Side-chain swaps in a minibinder against SepF

The target is the cell division protein SepF from the TACK group of archaea, possibly a single domain of it.

Target sequence: MKASPLNELSDVDYVKEEVSTGNIVILKITPLARKSFDDTKKAIHELSEFVAGIDGDIARLGEERIVVAPSGVKIWREKAGRGSG

Starting design, a 94-residue minibinder: DEDYESVDLYMSKEIYKENKDNFFEKSSKGGKIKEIKKKDKTYIFIILSDKDKDDYPLIFVFTKDKVTIRLFVPKSKKTYKKIYKKFKKFIKEQ

Predicted starting complex, target first:
């Protein structure tokens, strides 16, 4: 399990590699979000497509982080304000 | 007040066995892993810390009956200490 900052859009390649080997990555999105909301959206979209392709999962962990889970690992959030499906 | 964010990760025993060495690999910057075994259950703490003063440790629990990893992001050092104390008490009472 690894914690990593998202400093630039290309950092998603590292996250994909770690998750492909079976790691869980706790990604702090704030560094990129301060610089570019659009690049942050692109990063999250790219990671979402990636985990869908490997039967993994992705979810927010508070306002500053996301969790990216490898194949066969599912994420459940309670008390998200609205039920997530 | 216990201000924190949390998520649960669920997996099969097979997926856990395949990946557990990766799940609990020490971070280069001061991640800590503490394993506590009680009544056929294993509880694992991972404390992911950074040199940044605003980052608080993450704590998770694994139970033998379910392959569940619970991640916490306490929003303050006070909340971290409260969660840690409650968790140690919970383990002691098992």
């Amino acid at each position: 399990m690894k914690a990593s900052p998202l400093n630039e859009l290309s950092d998603v390649d590292y996250v994909k590699e770690e998750v492909s080997t079976g790691n869980i990555v706790i990604l702090k999105i704030t560094p990129l979000a301060r610089k570019s909301f659009d690049d942050t959206k692109k990063a999250i979209h790219e990671l979402s497509e990636f985990v869908a392709g490997i039967d993994g999962d992705i979810a927010r962990l508070g306002e500053e982080r996301i969790v990216v889970a490898p194949s066969g690992v599912k994420i459940w959030r309670e008390k998200a304000g609205r039920g997530s499906g | 007040d216990e201000d924190y964010e949390s998520v649960d990760l669920y997996m099969s025993k097979e997926i856990y066995k395949e990946n557990k060495d990766n799940f609990f690999e020490k971070s280069s910057k001061g991640g800590k892993i503490k394993e506590i075994k009680k009544k056929d259950k294993t509880y694992i703490f991972i404390i992911l810390s950074d040199k940044d003063k605003d980052d608080y440790p993450l704590i998770f629990v694994f139970t033998k009956d379910k392959v569940t990893i619970r991640l916490f992001v306490p929003k303050s050092k006070k909340t971290y200490k409260k969660i840690y104390k409650k968790f140690k008490k919970f383990i002691k009472e098992q």

Every structure here is computed, and every effect on binding comes from calculation rather than experiment.

The binder's first strand pairs with the target backbone, Asp8 with target Trp76 and Tyr10 with target Lys74. Along this strand, Val7, Leu9 and Met11 cover target Leu61, Ile24, Val73 and Ile75, while Glu5 rests by target Leu61 and Gly62. The binder's first helix meets target Met1 and the Thr21 to Ile24 stretch. From later strands, Leu58 and Leu71 reach target Ile26, and Asp55 forms salt bridges with target Lys28 and Arg65.

Mutant 1. Given Asn19Tyr/Lys32Glu, the model expects improved binding. In the first helix, Asn19 only rests against target Gly22. Tyr19 hydrogen-bonds to that residue's backbone and lays its ring on target Met1 and Ile24, and the pose shifts. Loop position 32 has no lasting target contact as Lys or Glu. A ring suits these nonpolar neighbours, but neither swap is tested alone. Both carry forward into the running best.

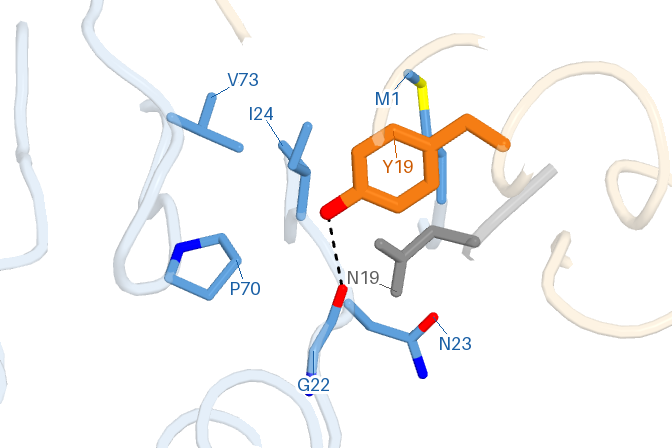
Asn19Tyr near target Met1, Gly22 and Ile24, with the old binder laid onto the new pose, the old side chain gray, the new one orange and target residues blue. Each close-up shows one of several predicted models, with close polar atoms joined by dashes; the text counts only contacts that most of the models share.

Mutant 2. On this prediction, Tyr10Glu makes binding much weaker. The first strand keeps its backbone bond to target Lys74, but Glu10 gives up the ring's contact with target Trp76. A carboxylate is probably a poor cover for that broad aromatic surface. The swap is dropped.

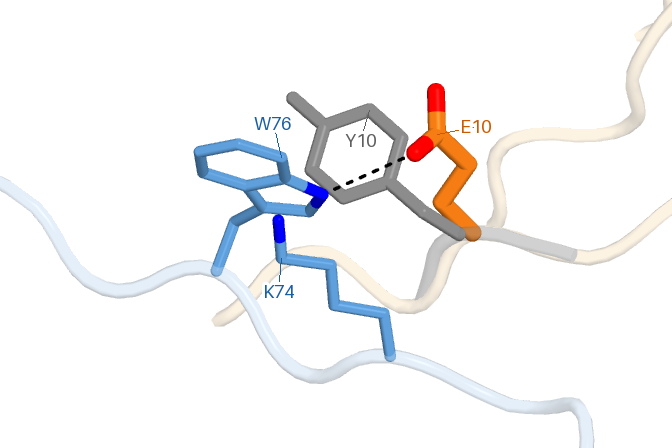
Tyr10Glu beside target Lys74 and Trp76.

Mutant 3. One would expect the Tyr10Lys/Ser28Lys mutant to bind about as tightly as the running best. Lys10 keeps both the backbone bond to target Lys74 and the contact with target Trp76, while loop position 28 loses its hydrogen bond to the backbone of target Ala3. Lysine's long chain and positive tip can lie against a tryptophan, which suggests that a ring is not essential here. Neither swap is kept.

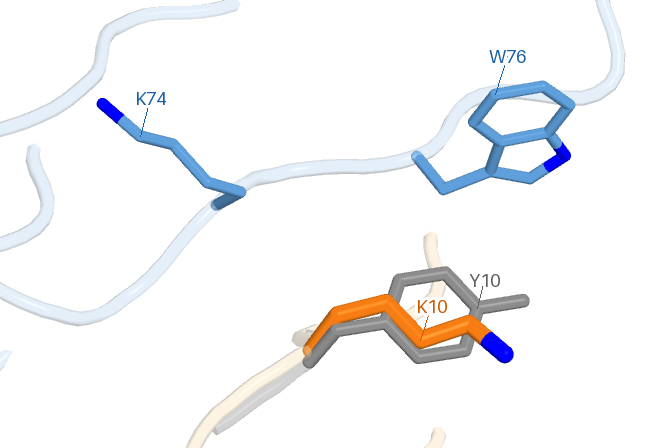
Tyr10Lys beside target Lys74 and Trp76.

Mutant 4. If you make Phe60Asn, predicted binding goes down. Phe60, on the fourth strand, touches target Met1 and Ile26, and the small polar Asn holds on to neither. Binder Tyr19 also leaves target Met1 and Ile24. The likely cost is lost cover over a hydrophobic patch, and Phe60 stays.

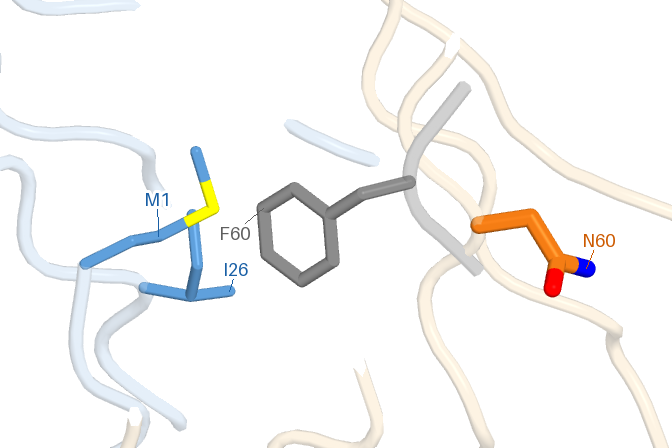
Phe60Asn with target Met1 and Ile26.

Mutant 5. Given Ser49Asp, the model expects essentially unaltered binding. Neither side chain at this third-strand position holds a contact with the target. Binder Asp52 gains a salt bridge to target Lys28, but binder Asp55 comes near the like-charged target Glu64, and the two may offset each other. The running best stands.

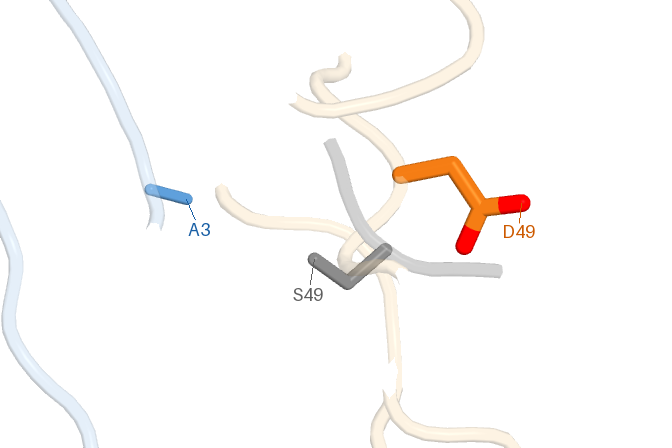
Ser49Asp with target Ala3.

Mutant 6. On this prediction, Leu48Met/Tyr56Trp makes little difference to binding. In this pose, position 48 on the third strand makes no steady contact before or after. On the fourth strand, Trp56 only grazes target Arg65, as Tyr56 does, so the larger ring finds nothing more to cover. The pair is set aside.

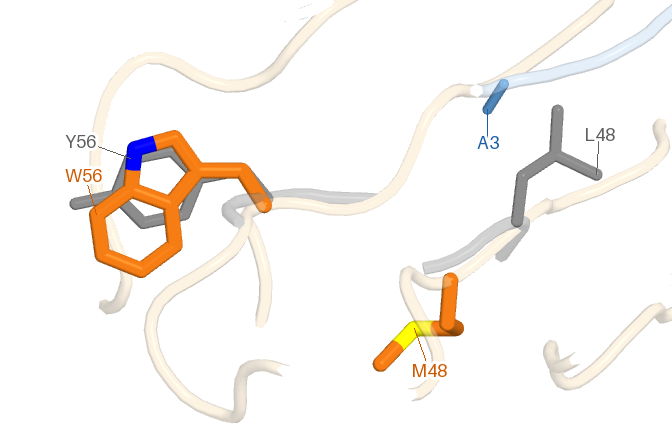
Leu48Met and Tyr56Trp with target Ala3.

Mutant 7. One would expect the Asp8Trp/Leu9Tyr mutant to bind far more weakly than the running best. Asp8 pairs with the backbone of target Trp76, close to the like-charged target Glu78, and Leu9 sits against target Ile75. The mutant cannot be placed on the target with confidence, so its contacts are unknown. Two bulky rings may crowd the paired strand, though neither can be singled out. Both are dropped.

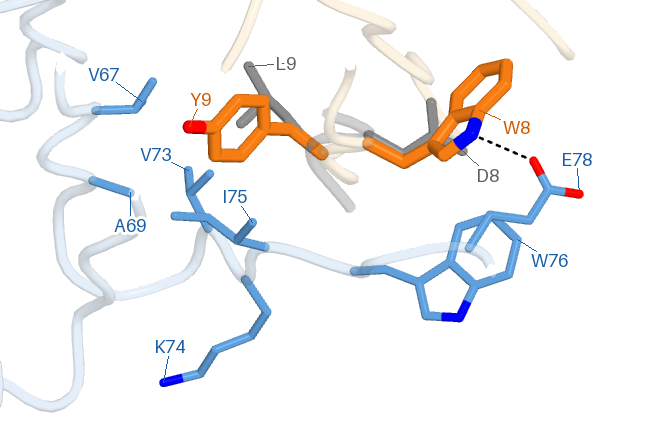
Asp8Trp and Leu9Tyr with target Val73, Lys74, Ile75, Trp76 and Glu78.

Mutant 8. If you make Phe62Ile, predicted binding goes up. This fourth-strand position has no steady contact with the target in either form. Elsewhere, binder Leu9 regains its starting contacts with target Ile24 and Val73, and binder Ser6 hydrogen-bonds to target Glu78, while Tyr19 loses its hold on target Met1, Gly22's backbone and Ile24. The effect seems indirect, perhaps through the binder's own packing, and the contacts do not settle it. Ile62 joins the running best.

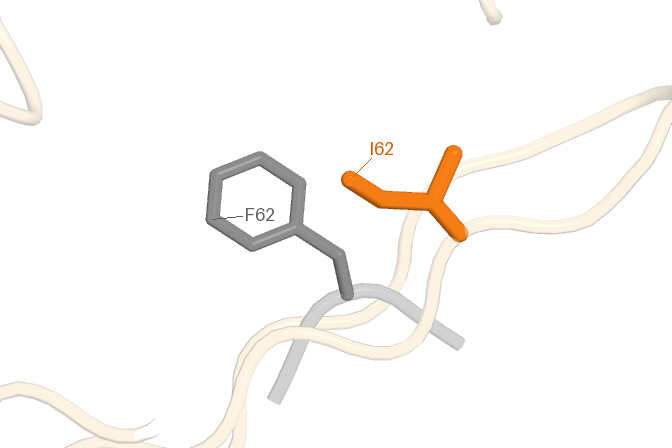
Phe62Ile, with the old binder laid onto the new pose and no target residue close enough to draw.

Mutant 9. Given Glu5Tyr, the model expects greatly diminished binding. Glu5, on the first strand, rests against target Gly62. Tyr5 keeps that contact, adds target Leu61 and hydrogen-bonds to target Glu63. Farther away, binder Leu48 leaves target Met1 and binder Asp50 leaves target Ala3. The local contacts do not explain the fall, though the ring may disturb how the rest of the binder sits. Glu5 stays.

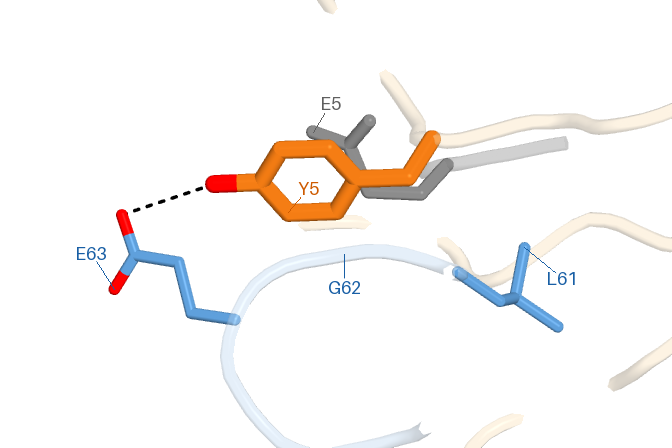
Glu5Tyr with target Leu61, Gly62 and Glu63.

Mutant 10. On this prediction, Leu9Ile/Asp54Ser leaves binding about where it is. Leu9 spans target Ile24, Val73 and Ile75, whereas Ile9 reaches only Ile24. On the fourth strand, Ser54 replaces salt bridges to target Lys28 and Arg65 with a hydrogen bond to Arg65. The thinner contacts carry no clear cost, so both sites appear to have some latitude. Neither swap is kept.

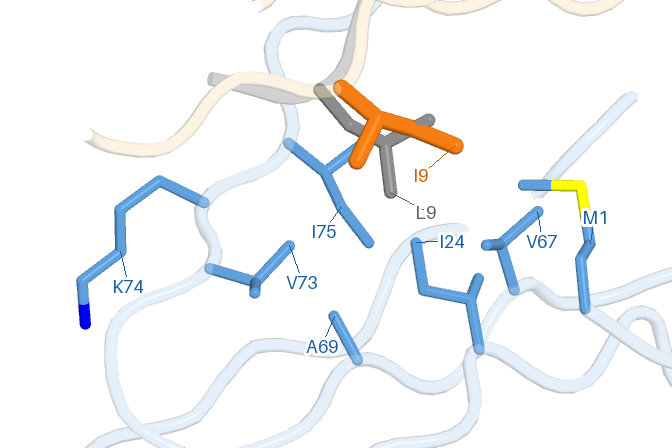
Leu9Ile among target Ile24, Val73 and Ile75.

Mutant 11. One would expect the Tyr10His/Asp50Glu mutant to bind much more weakly than the running best. His10 preserves the backbone bond to target Lys74 and still touches target Trp76. On the third strand, Glu50 loses Asp50's contact with target Ala3, binder Leu48 also leaves Ala3, and binder Asp54 loses its salt bridges. That loosening may be the cause, but the smaller ring at position 10 cannot be ruled out. Both are dropped.

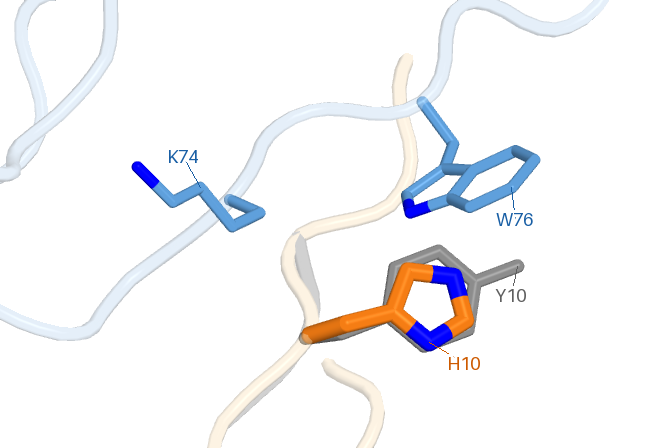
Tyr10His beside target Lys74 and Trp76.

Mutant 12. If you make Asn22Gln/Leu71Gly, predicted binding drops sharply. In the first helix, Gln22 keeps most of Asn22's contacts, losing only the hydrogen bond to the backbone of target Gly22. On the fifth strand, Gly71 abandons Leu71's contacts with target Ile26, Leu61 and Val67. Glycine leaves a hydrophobic gap and tends to destabilize strands, making it the likelier cause, although it is not tested alone. The running best stands.

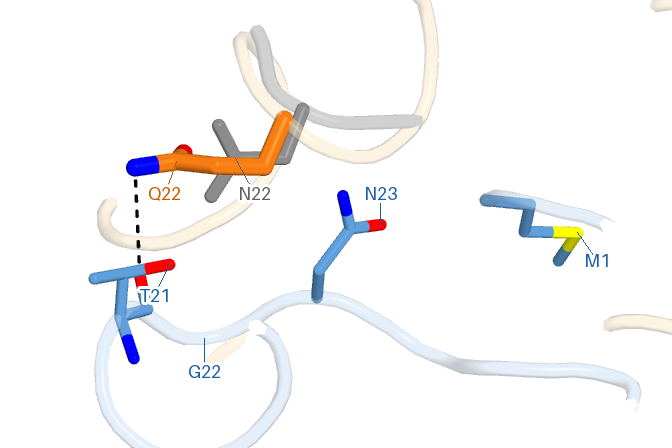
Asn22Gln with target Met1, Thr21, Gly22 and Asn23.

Mutant 13. Given Leu58Ile/Leu71Ile, the model expects improved binding. Ile58 touches target Met1, as Leu58 does in the running best, and Ile71 keeps target Ile26 while releasing Leu61 and Val67. Binder Glu5 gains hydrogen bonds to the backbone of target Gly62 and Glu63. Isoleucine favors strands and stays hydrophobic, so the pair may steady the sheet, but the credit cannot be divided. Both carry forward.

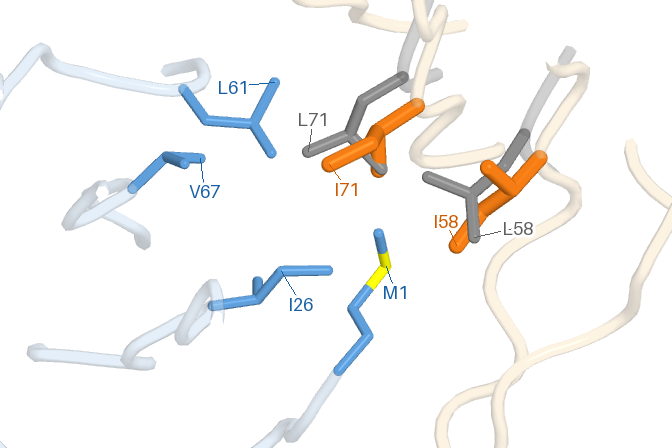
Leu58Ile and Leu71Ile with target Met1, Ile26, Leu61 and Val67.

Mutant 14. On this prediction, Glu5Tyr in the updated running best makes binding far weaker. Tyr5 lies along target Leu61, Gly62 and Glu63 and hydrogen-bonds to Glu63, but Glu5's bonds to the loop backbone vanish. The pose shifts, and binder Tyr19 leaves target Pro70 and Ser71. Mutant 9 had no such backbone bonds to lose, so a poor fit of the ring is the more general inference. Glu5 stays.

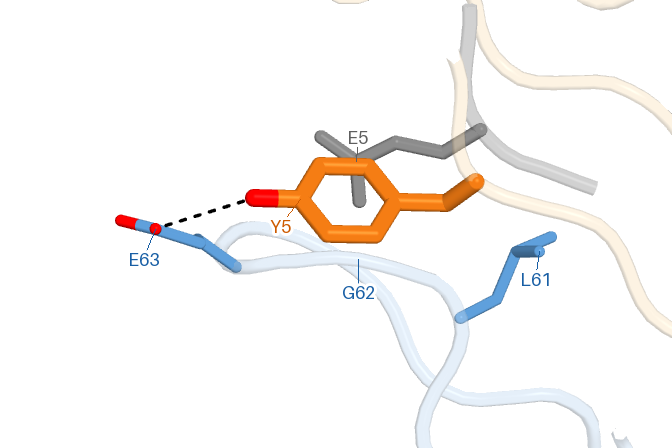
Glu5Tyr beside target Leu61, Gly62 and Glu63.

Mutant 15. One would expect the Glu5Tyr/Glu25Lys mutant to bind far less tightly than the running best. Tyr5 again trades the backbone bonds for contact with target Leu61 and a hydrogen bond to target Glu63. In a binder loop, the charge reversal at position 25 removes a salt bridge to target Lys2. Since Glu5Tyr alone produces a large predicted loss, the bridge's worth is unclear. Both are dropped.

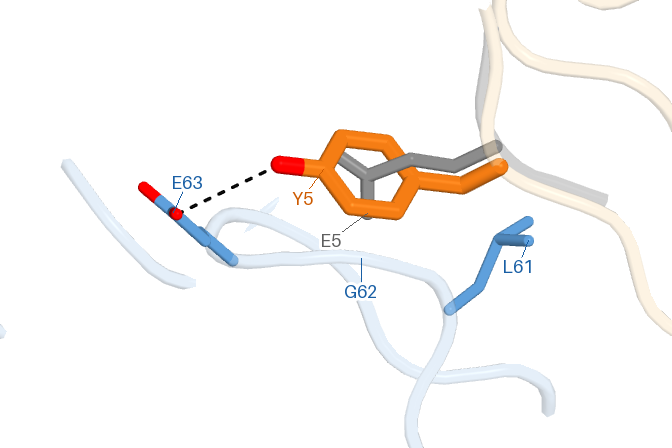
Glu5Tyr near target Leu61, Gly62 and Glu63.

Mutant 16. If you make Glu5Tyr/Ile15Thr, predicted binding falls steeply. Tyr5 now touches only target Gly62. In the first helix, Ile15 sits against target Gly72, whereas the smaller Thr merely brushes Gly72 and Val73, and binder Asn22 slips off target Gly22 and Asn23. The helix may be less well seated, but Tyr5 could account for the loss by itself. Neither is kept.

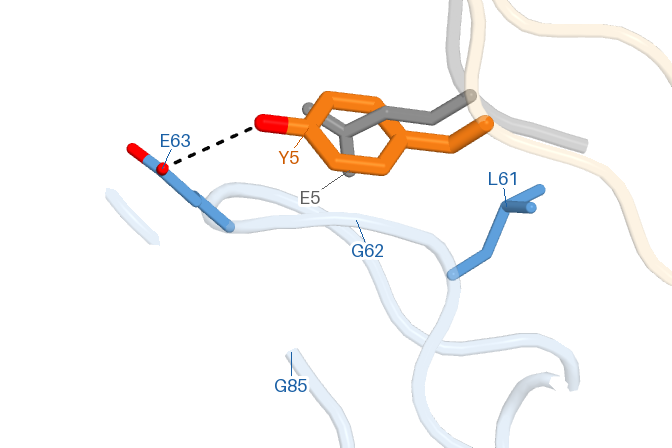
Glu5Tyr with target Leu61, Gly62, Glu63 and Gly85.

Mutant 17. Given Glu5Tyr/Ser49Glu, the model expects greatly diminished binding. Tyr5 lies along target Leu61 to Glu63 without Glu5's backbone bonds, and position 49 stays clear of the target. The pose shifts, taking binder Leu9 off target Val73 and binder Tyr19 off target Pro70. With Asp at position 49 neutral earlier, Tyr5 is the probable cause. The pair is dropped.

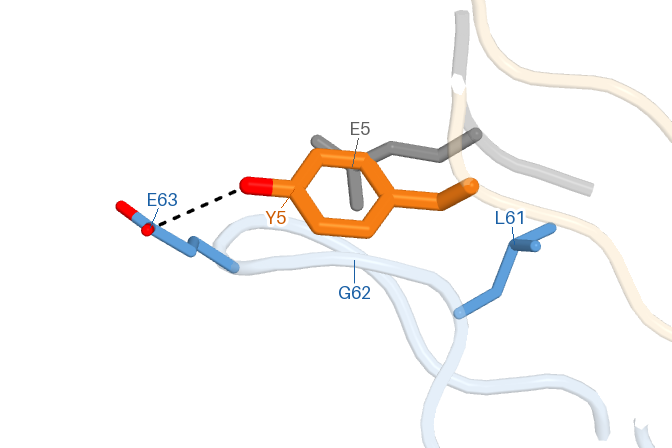
Glu5Tyr next to target Leu61, Gly62 and Glu63.

The overall best is mutant 13, carrying Asn19Tyr/Lys32Glu/Leu58Ile/Phe62Ile/Leu71Ile. It is predicted to bind far better than the starting design, and its interface is modelled with confidence.

Final sequence: DEDYESVDLYMSKEIYKEYKDNFFEKSSKGGEIKEIKKKDKTYIFIILSDKDKDDYPIIFVITKDKVTIRIFVPKSKKTYKKIYKKFKKFIKEQ

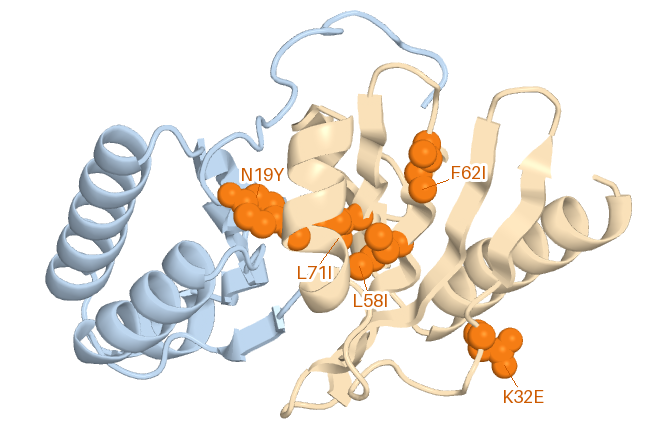
The whole final complex, with the target pale blue, the binder pale orange and the side chains that differ from the start as orange spheres.

The predictions favor a binder strand paired with the backbone of target Lys74 and Trp76. Along it, position 9 suits an aliphatic residue facing target Ile24, and position 10 needs to cover target Trp76, as Tyr does and Lys apparently can. At position 5 they favor Glu, bonded to the backbone of target Gly62 and Glu63.

They also favor hydrophobic cover for target Met1, Ile24 and Ile26, from binder Phe23, Ile58 and Ile71, with Phe retained at 60 and Ile at 62, away from the target. In the helix, Tyr19 ends up against target Gly22, Pro70 and Val73, and Asn22 bonds to the backbone of target Met1, Thr21 and Gly22. Binder Glu25 and Asp54 meet target Lys2, Lys28 and Arg65, though neither acid is shown to be essential.

The predictions argue against Tyr at binder position 5, Glu at 10 and Asn at 60. With less certainty, since these come in pairs, they also disfavor large rings at both 8 and 9, Gly at 71, and His10 combined with Glu50.